Minibinder edits against a DUF86 domain-containing protein

An arginine on a helix of the target, a DUF86 domain-containing protein, lay against both helices of a 66-residue minibinder. All structures and binding effects described here were computed, and confirming them would take experiments.

Target sequence: MTRDAAVLLDDILESIEKIEEYARGANERDFKSDGLMQDAILRRLELIGEAVKSIPEKTRSENPRVPWREIAGLRDVLIHAYFGVEPERVWKVVKRDLPALKREATRLRDSLKKR

Starting binder: SEAEIAAAEQLLLGHLSNYGLFMVRYYFGLPMGTATPASIAQLAREAVEMRRMIREARRELRRLRQ

Predicted structure:
């Protein structure tokens, strides 16, 4: 059965919400010293990348402000090598980029569900 | 040795992961209109350095696998 784009966008939003939950009340220093939090957030970023890979190209082109290709690429690099990942780069994505992704994913999902 | 190869592979994958995270950040920043001439130059220098590290790690991995 083929998953539709709205379901994939819901999966993306769920993972963002989990990342927000994991990071609640934390600052960068807390994140850098907490291996469990790091692993949980990295896993959710991988899931986001996997879901993005499955979104049809036509749907992705309707919201070109999102760097879909780069986000999808995170799954391919993070699945095998998080030991050398600089946690401050992960934190910047979480704090700076995920809010924008959440807004755009919500907008796109809602537009797909209008009728 | 096998251990040296495995370590070199992990280093390369770390650099690739950091570059991937950087590129997500970079592309979100540019479309949002937050870039200044100074910040663009800094990002370009960082990108050059990250690509250099990847090239060096790939070169070392190839050397170890010979």
């Amino acid at each position: 059965m083929t998953r539709d784009a709205a379901v994939l966008l819901d999966d993306i939003l769920e993972s963002i919400e989990k990342i927000e939950e994991y990071a609640r009340g934390a600052n960068e220093r807390d994140f850098k010293s907490d291996g469990l939090m790091q692993d949980a957030i990295l896993r959710r970023l991988e899931l986001i990348g996997e879901a993005v890979k499955s979104i049809p190209e036509k749907t992705r082109s309707e919201n070109p402000r999102v760097p879909w290709r780069e986000i999808a690429g995170l799954r391919d690099v993070l699945i095998h090598a998080y030991f050398g990942v600089e946690p401050e780069r992960v934190w910047k994505v979480v704090k700076r980029d995920l809010p924008a992704l959440k807004r755009e994913a919500t907008r796109l999902r809602d537009s797909l569900k209008k009728r | 040795s096998e251990a040296e190869i495995a370590a070199a592979e992990q280093l390369l994958l770390g650099h690739l992961s950091n570059y991937g995270l950087f590129m997500v950040r970079y592309y979100f920043g540019l479309p949002m209109g937050t870039a200044t001439p100074a910040s663009i130059a800094q990002l370009a220098r960082e990108a050059v350095e990250m690509r250099r590290m990847i090239r060096e790690a790939r070169r070392e991995l190839r050397r170890l696998r010979q």

That arginine, Arg89, formed a salt bridge with Glu46 on the binder's second helix. The binder's first helix made most of the other contacts, running from the target loop around His80 to the surface around target Pro67 and Leu101. Each step edited the template, meaning the best design so far, and was compared with it. Edits were carried forward only where stated.

Step 1. For glycine 14 to serine with proline 31 to aspartate, the predicted result was a large loss of binding. These first-helix residues had only grazed the target, Gly14 at Ala81 and Gly84, and Pro31 at Arg65. The variant could not be placed reliably on the target, and neither edit could be singled out.

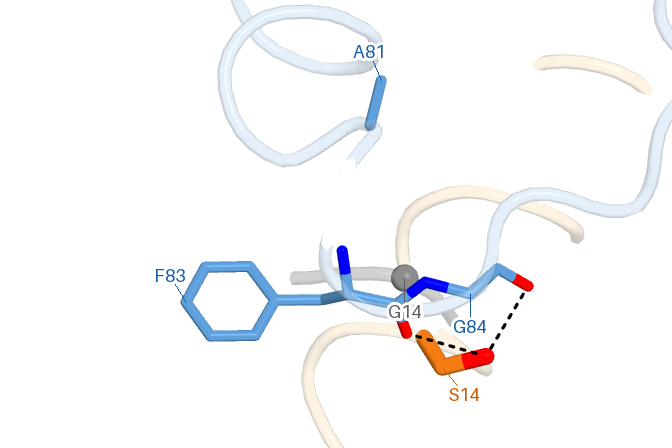
Glycine 14 to serine near target Ala81, Phe83 and Gly84, with the old residue gray, the new one orange and target residues blue. Here and below, any dashes link polar atoms that lie close in one sampled model; the text goes by what most predictions agree on, which may be fewer bonds.

Step 2. When it came to phenylalanine 28 to methionine, predicted binding got much worse. The ring, late in the first helix, had rested among target Pro67, Ile71, Asp97, Ala100 and Leu101. Methionine gave no dependable complex, perhaps because a thin, flexible chain filled this largely nonpolar pocket poorly.

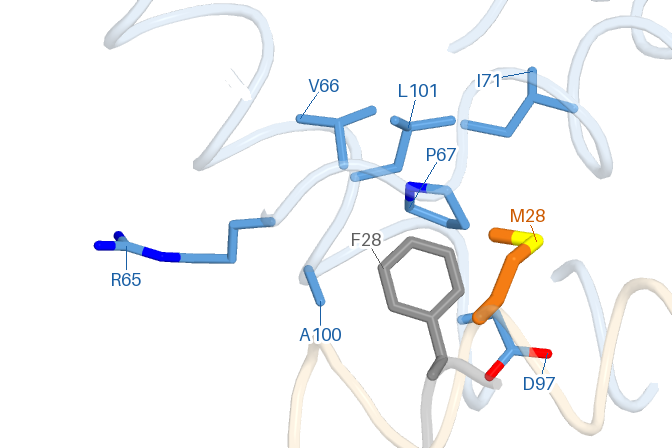
Phenylalanine 28 to methionine among target Pro67, Ile71, Ala100 and Leu101.

Step 3. Given leucine 13 to asparagine and methionine 32 to phenylalanine, the variant was expected to bind far less well than the template. At opposite ends of the first helix's contact face, Leu13 had lain against target His80 and Ala81, while Met32 had brushed target Ala100 and Arg103. The variant's position was uncertain, leaving the cause unresolved.

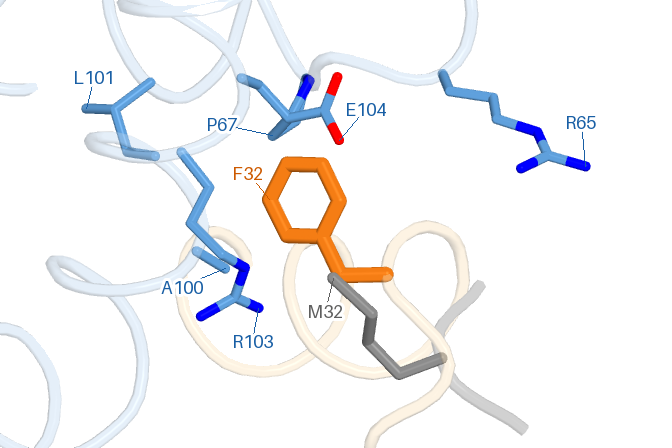
Methionine 32 to phenylalanine near target Ala100, Arg103 and Glu104.

Step 4. For tyrosine 27 to tryptophan, the computed result was a large loss of binding. This first-helix tyrosine had leaned on target Pro67 and Glu70. No convincing arrangement emerged with tryptophan, whose larger ring may not have fitted there.

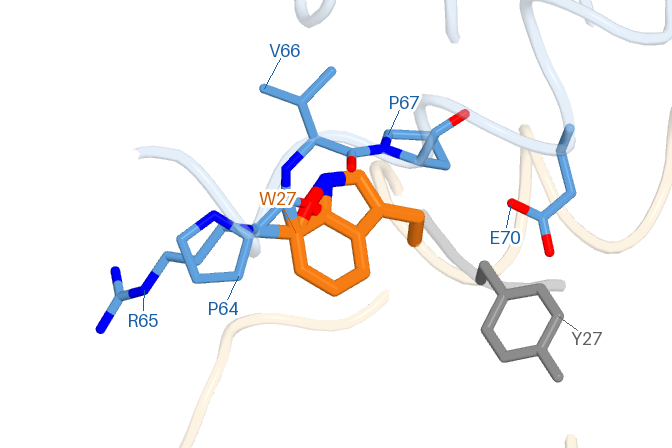
Tyrosine 27 to tryptophan beside target Pro67 and Glu70.

Step 5. With leucine 21 to tyrosine, modelled binding got much worse. Leu21 had sat at the centre of the interface against target Leu74, Arg89, Val90 and Val93. The variant found no clear placement, suggesting that this mostly aliphatic hollow could not take a long ring with a polar tip.

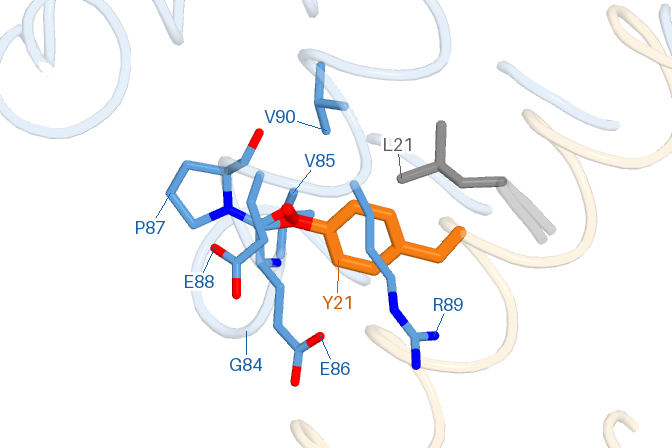
Leucine 21 to tyrosine near target Val85, Arg89 and Val90.

Step 6. Given leucine 13 to arginine and serine 17 to aspartate, binding was expected to fall far short of the template's. Leu13 had touched target His80 and Ala81, and Ser17, a turn along, had hydrogen-bonded to the backbone of target Val77. No trustworthy complex resulted. A charge pressed against that backbone may have been costly, though the edits were not separated.

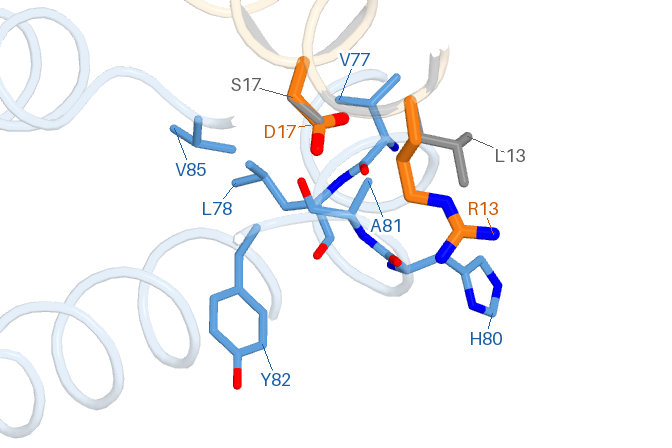
Serine 17 to aspartate and leucine 13 to arginine, laid onto the template's pose near target Val77, His80 and Ala81.

Step 7. For valine 24 to leucine, the predicted result was a loss of binding. Val24, on the first helix, had nestled against target Glu70, Ile71, Leu74 and Asp97. Leucine left the binding mode uncertain, and since both residues are nonpolar, size or shape was the likelier problem.

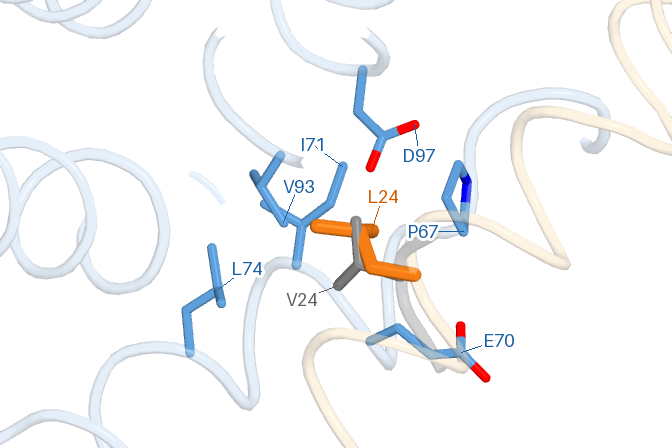
Valine 24 to leucine among target Glu70, Ile71, Leu74 and Asp97.

Step 8. When it came to arginine 25 to glutamine with threonine 36 to serine, predicted binding stayed about where it was. First-helix Arg25 had touched target Lys92 and Arg96 and formed a salt bridge with Asp97, whereas glutamine touched only Arg96. Relief of repulsion from Arg96 may have offset the lost bridge. Binder loop position 36 made no lasting contact either way.

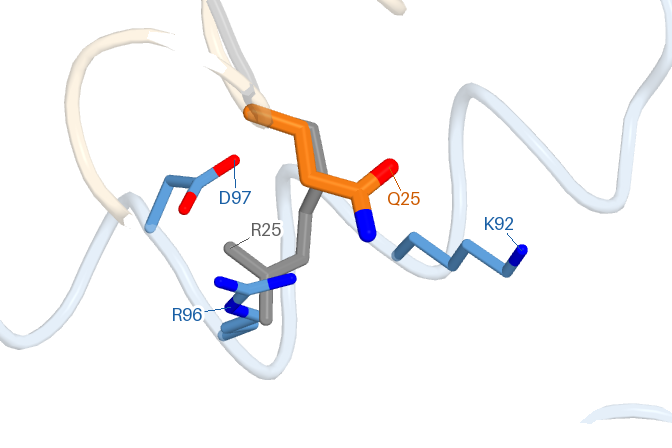
Arginine 25 to glutamine beside target Lys92, Arg96 and Asp97.

Step 9. Given leucine 16 to tyrosine, the variant was expected to fall short of the template in binding. Leu16, on the first helix, had only skimmed target Val77, and the variant had no reliable placement. So light a contact did not explain the loss.

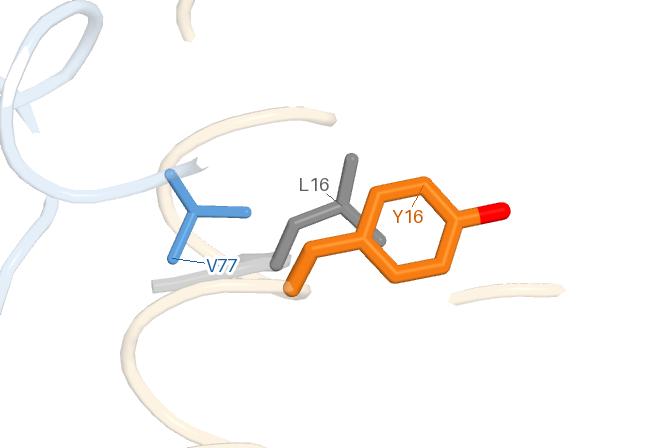
Leucine 16 to tyrosine beside target Val77.

Step 10. For leucine 16 to isoleucine with asparagine 18 to aspartate, the modelled result was a large loss of binding. Leu16 had hardly met target Val77, but first-helix Asn18 had hydrogen-bonded to the backbone of target Gly84 and Glu86. The complex became uncertain, possibly because aspartate lacks the amide's hydrogen-bond donor, although isoleucine may have contributed.

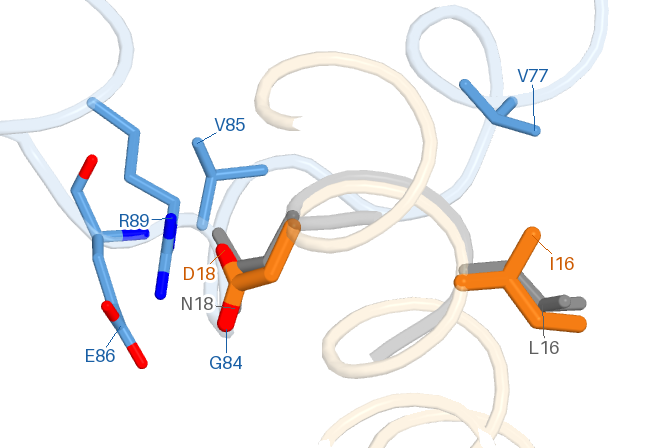
Asparagine 18 to aspartate and leucine 16 to isoleucine, laid onto the template's pose near target Val77, Gly84 and Glu86.

Step 11. With phenylalanine 22 to isoleucine, predicted binding got much better. The first-helix ring had scarcely reached target Arg89, whereas isoleucine packed against it. Binder Arg25 also gained contact with target Val93, and binder Pro31 now met target Arg65, with a backbone hydrogen bond. The smaller side chain may have let the helix settle closer. This variant became the template.

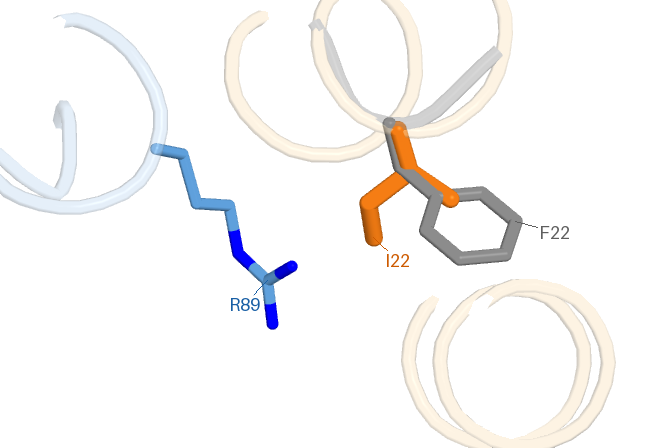
Phenylalanine 22 to isoleucine beside target Arg89.

Step 12. Given proline 31 to arginine, the variant was expected to far surpass the template in binding. Arginine kept the same packing and backbone hydrogen bond with target Arg65. Binder Thr34 gained contact with target Arg96, while binder Val24 lost target Ile71. These shifts did not clearly explain the gain, though removing proline may have relaxed the end of the helix. The edit was carried forward.

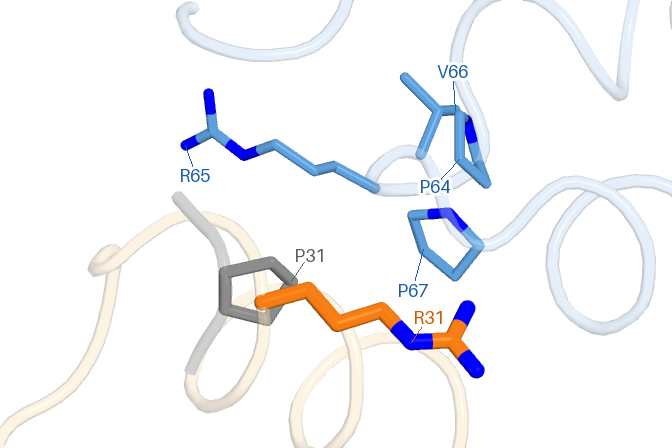
Proline 31 to arginine near target Pro64, Arg65 and Pro67.

Step 13. For leucine 13 to lysine, the result was rough parity with the template in predicted binding. Lysine lay against target His80 as leucine had, presumably through its hydrocarbon stem. The template kept leucine.

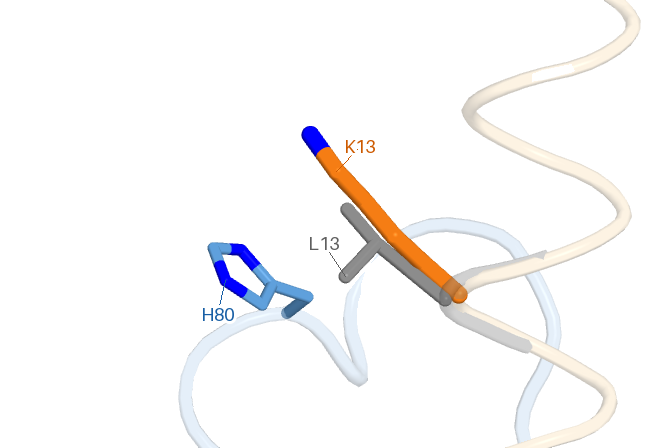
Leucine 13 to lysine beside target His80.

Step 14. When it came to asparagine 18 to histidine, computed binding got much worse. Histidine kept the hydrogen bond to target Gly84 and contact with Val85, but lost Glu86 and Arg89. Binder Leu21, Val24 and Arg25 also lost target Val90, Val93 and Arg96 respectively, as though the ring had nudged the helix away.

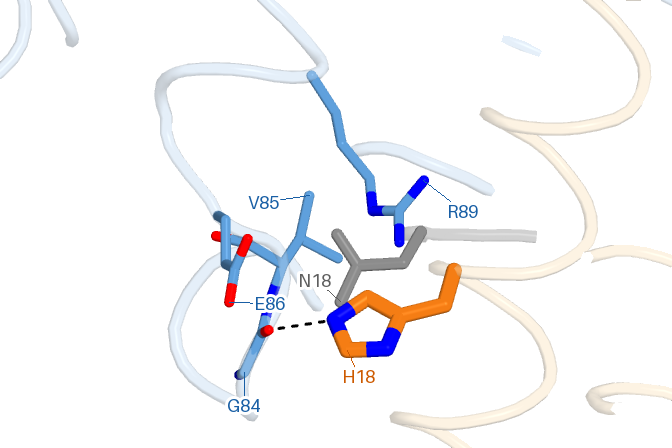
Asparagine 18 to histidine beside target Gly84, Val85, Glu86 and Arg89.

Step 15. Given serine 17 to lysine and leucine 21 to histidine, binding was expected to fall far below the template's. Ser17 had bonded to the backbone of target Val77, and Leu21 had rested on target Leu74, Arg89 and Val90. No credible complex formed, and either bulk at 17 or polarity at 21 could have been responsible.

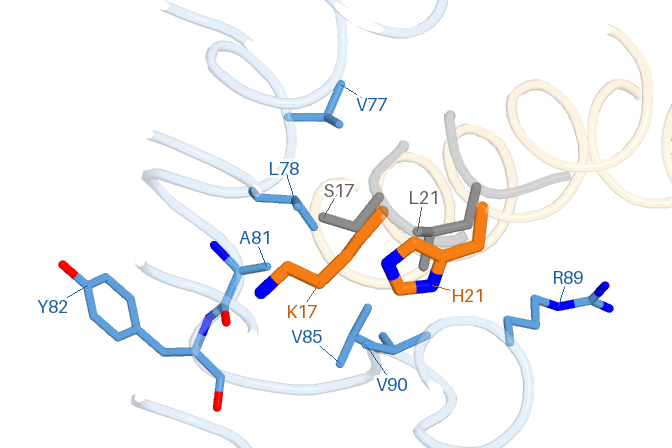
Leucine 21 to histidine and serine 17 to lysine, laid onto the template's pose near target Val77, Val85 and Val90.

Step 16. For leucine 16 to lysine with valine 24 to proline, the predicted result was a large loss of binding. Leu16 had just brushed target Val77, while Val24 had pressed on target Glu70, Leu74 and Val93. The variant's placement was unresolved. Proline plausibly disrupted the helix, but it was not tested alone.

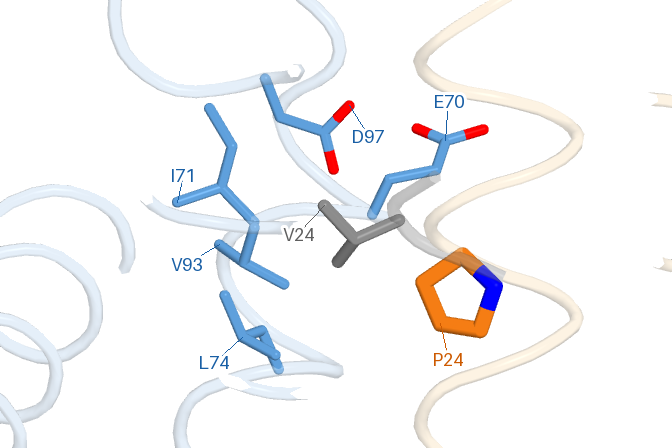
Valine 24 to proline among target Glu70, Leu74 and Val93.

Step 17. With asparagine 18 to leucine, modelled binding got worse. Leucine still touched target Arg89 but lacked the hydrogen bonds to Gly84 and Glu86. The binder also lost packing on target Val90, Val93 and Arg96 as in step 14, although its Thr34 gained target Asp97. Similar size apparently could not stand in for the amide.

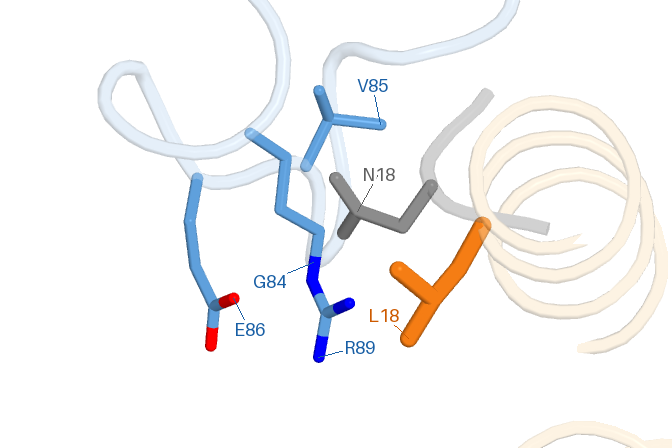
Asparagine 18 to leucine beside target Gly84, Glu86 and Arg89.

Step 18. Given serine 17 to alanine and serine 39 to glutamate, the variant was expected to surpass the template in binding. Alanine packed against target Val77 instead of hydrogen-bonding to it, and binder Gln10 lost contact with target Phe83. On the second helix, Glu39 formed a salt bridge with target Arg96, where serine had made no stable contact. Either edit could have helped, and both were kept.

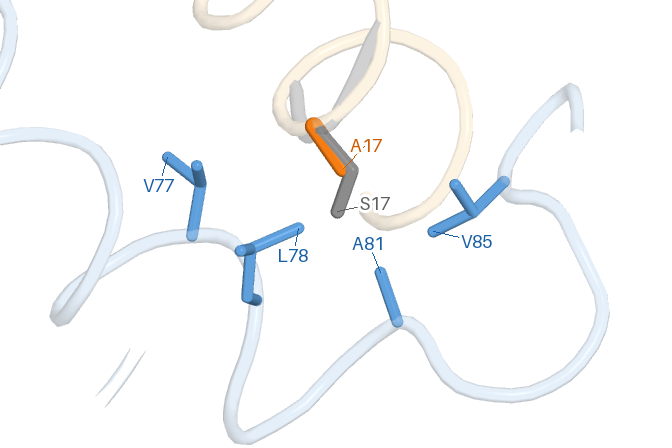
Serine 17 to alanine among target Val77, Leu78, Ala81 and Val85.

The best design overall came from step 18. It carried Ala17, Ile22, Arg31 and Glu39 and was predicted to bind far better than the start.

Final binder: SEAEIAAAEQLLLGHLANYGLIMVRYYFGLRMGTATPAEIAQLAREAVEMRRMIREARRELRRLRQ

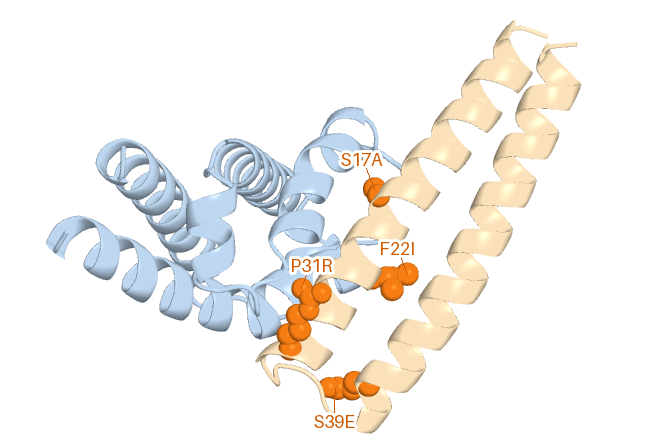
The whole final complex, with the target pale blue, the binder pale orange and side chains that differ from the start as orange spheres.

The predictions favored a helix presenting closely fitted side chains to the target's nonpolar surface: Leu21 against target Leu74 and Val90, compact Val24 against Leu74 and Val93, Tyr27 on Pro67, and Phe28 between Ile71 and Leu101. Binder Asn18 anchored the target backbone at Gly84 and Glu86, and no replacement tried matched it. Isoleucine was preferred to phenylalanine at binder position 22, and arginine to proline at 31.

Around this core, the favored design paired binder Glu39 and Glu46 with target Arg96 and Arg89 and kept position 17 small, while position 13 accepted lysine and 25 accepted glutamine. The predictions argued against enlarging binder residues 16, 21, 24 or 27, trading the ring at 28 for a flexible chain, or giving up the amide at 18.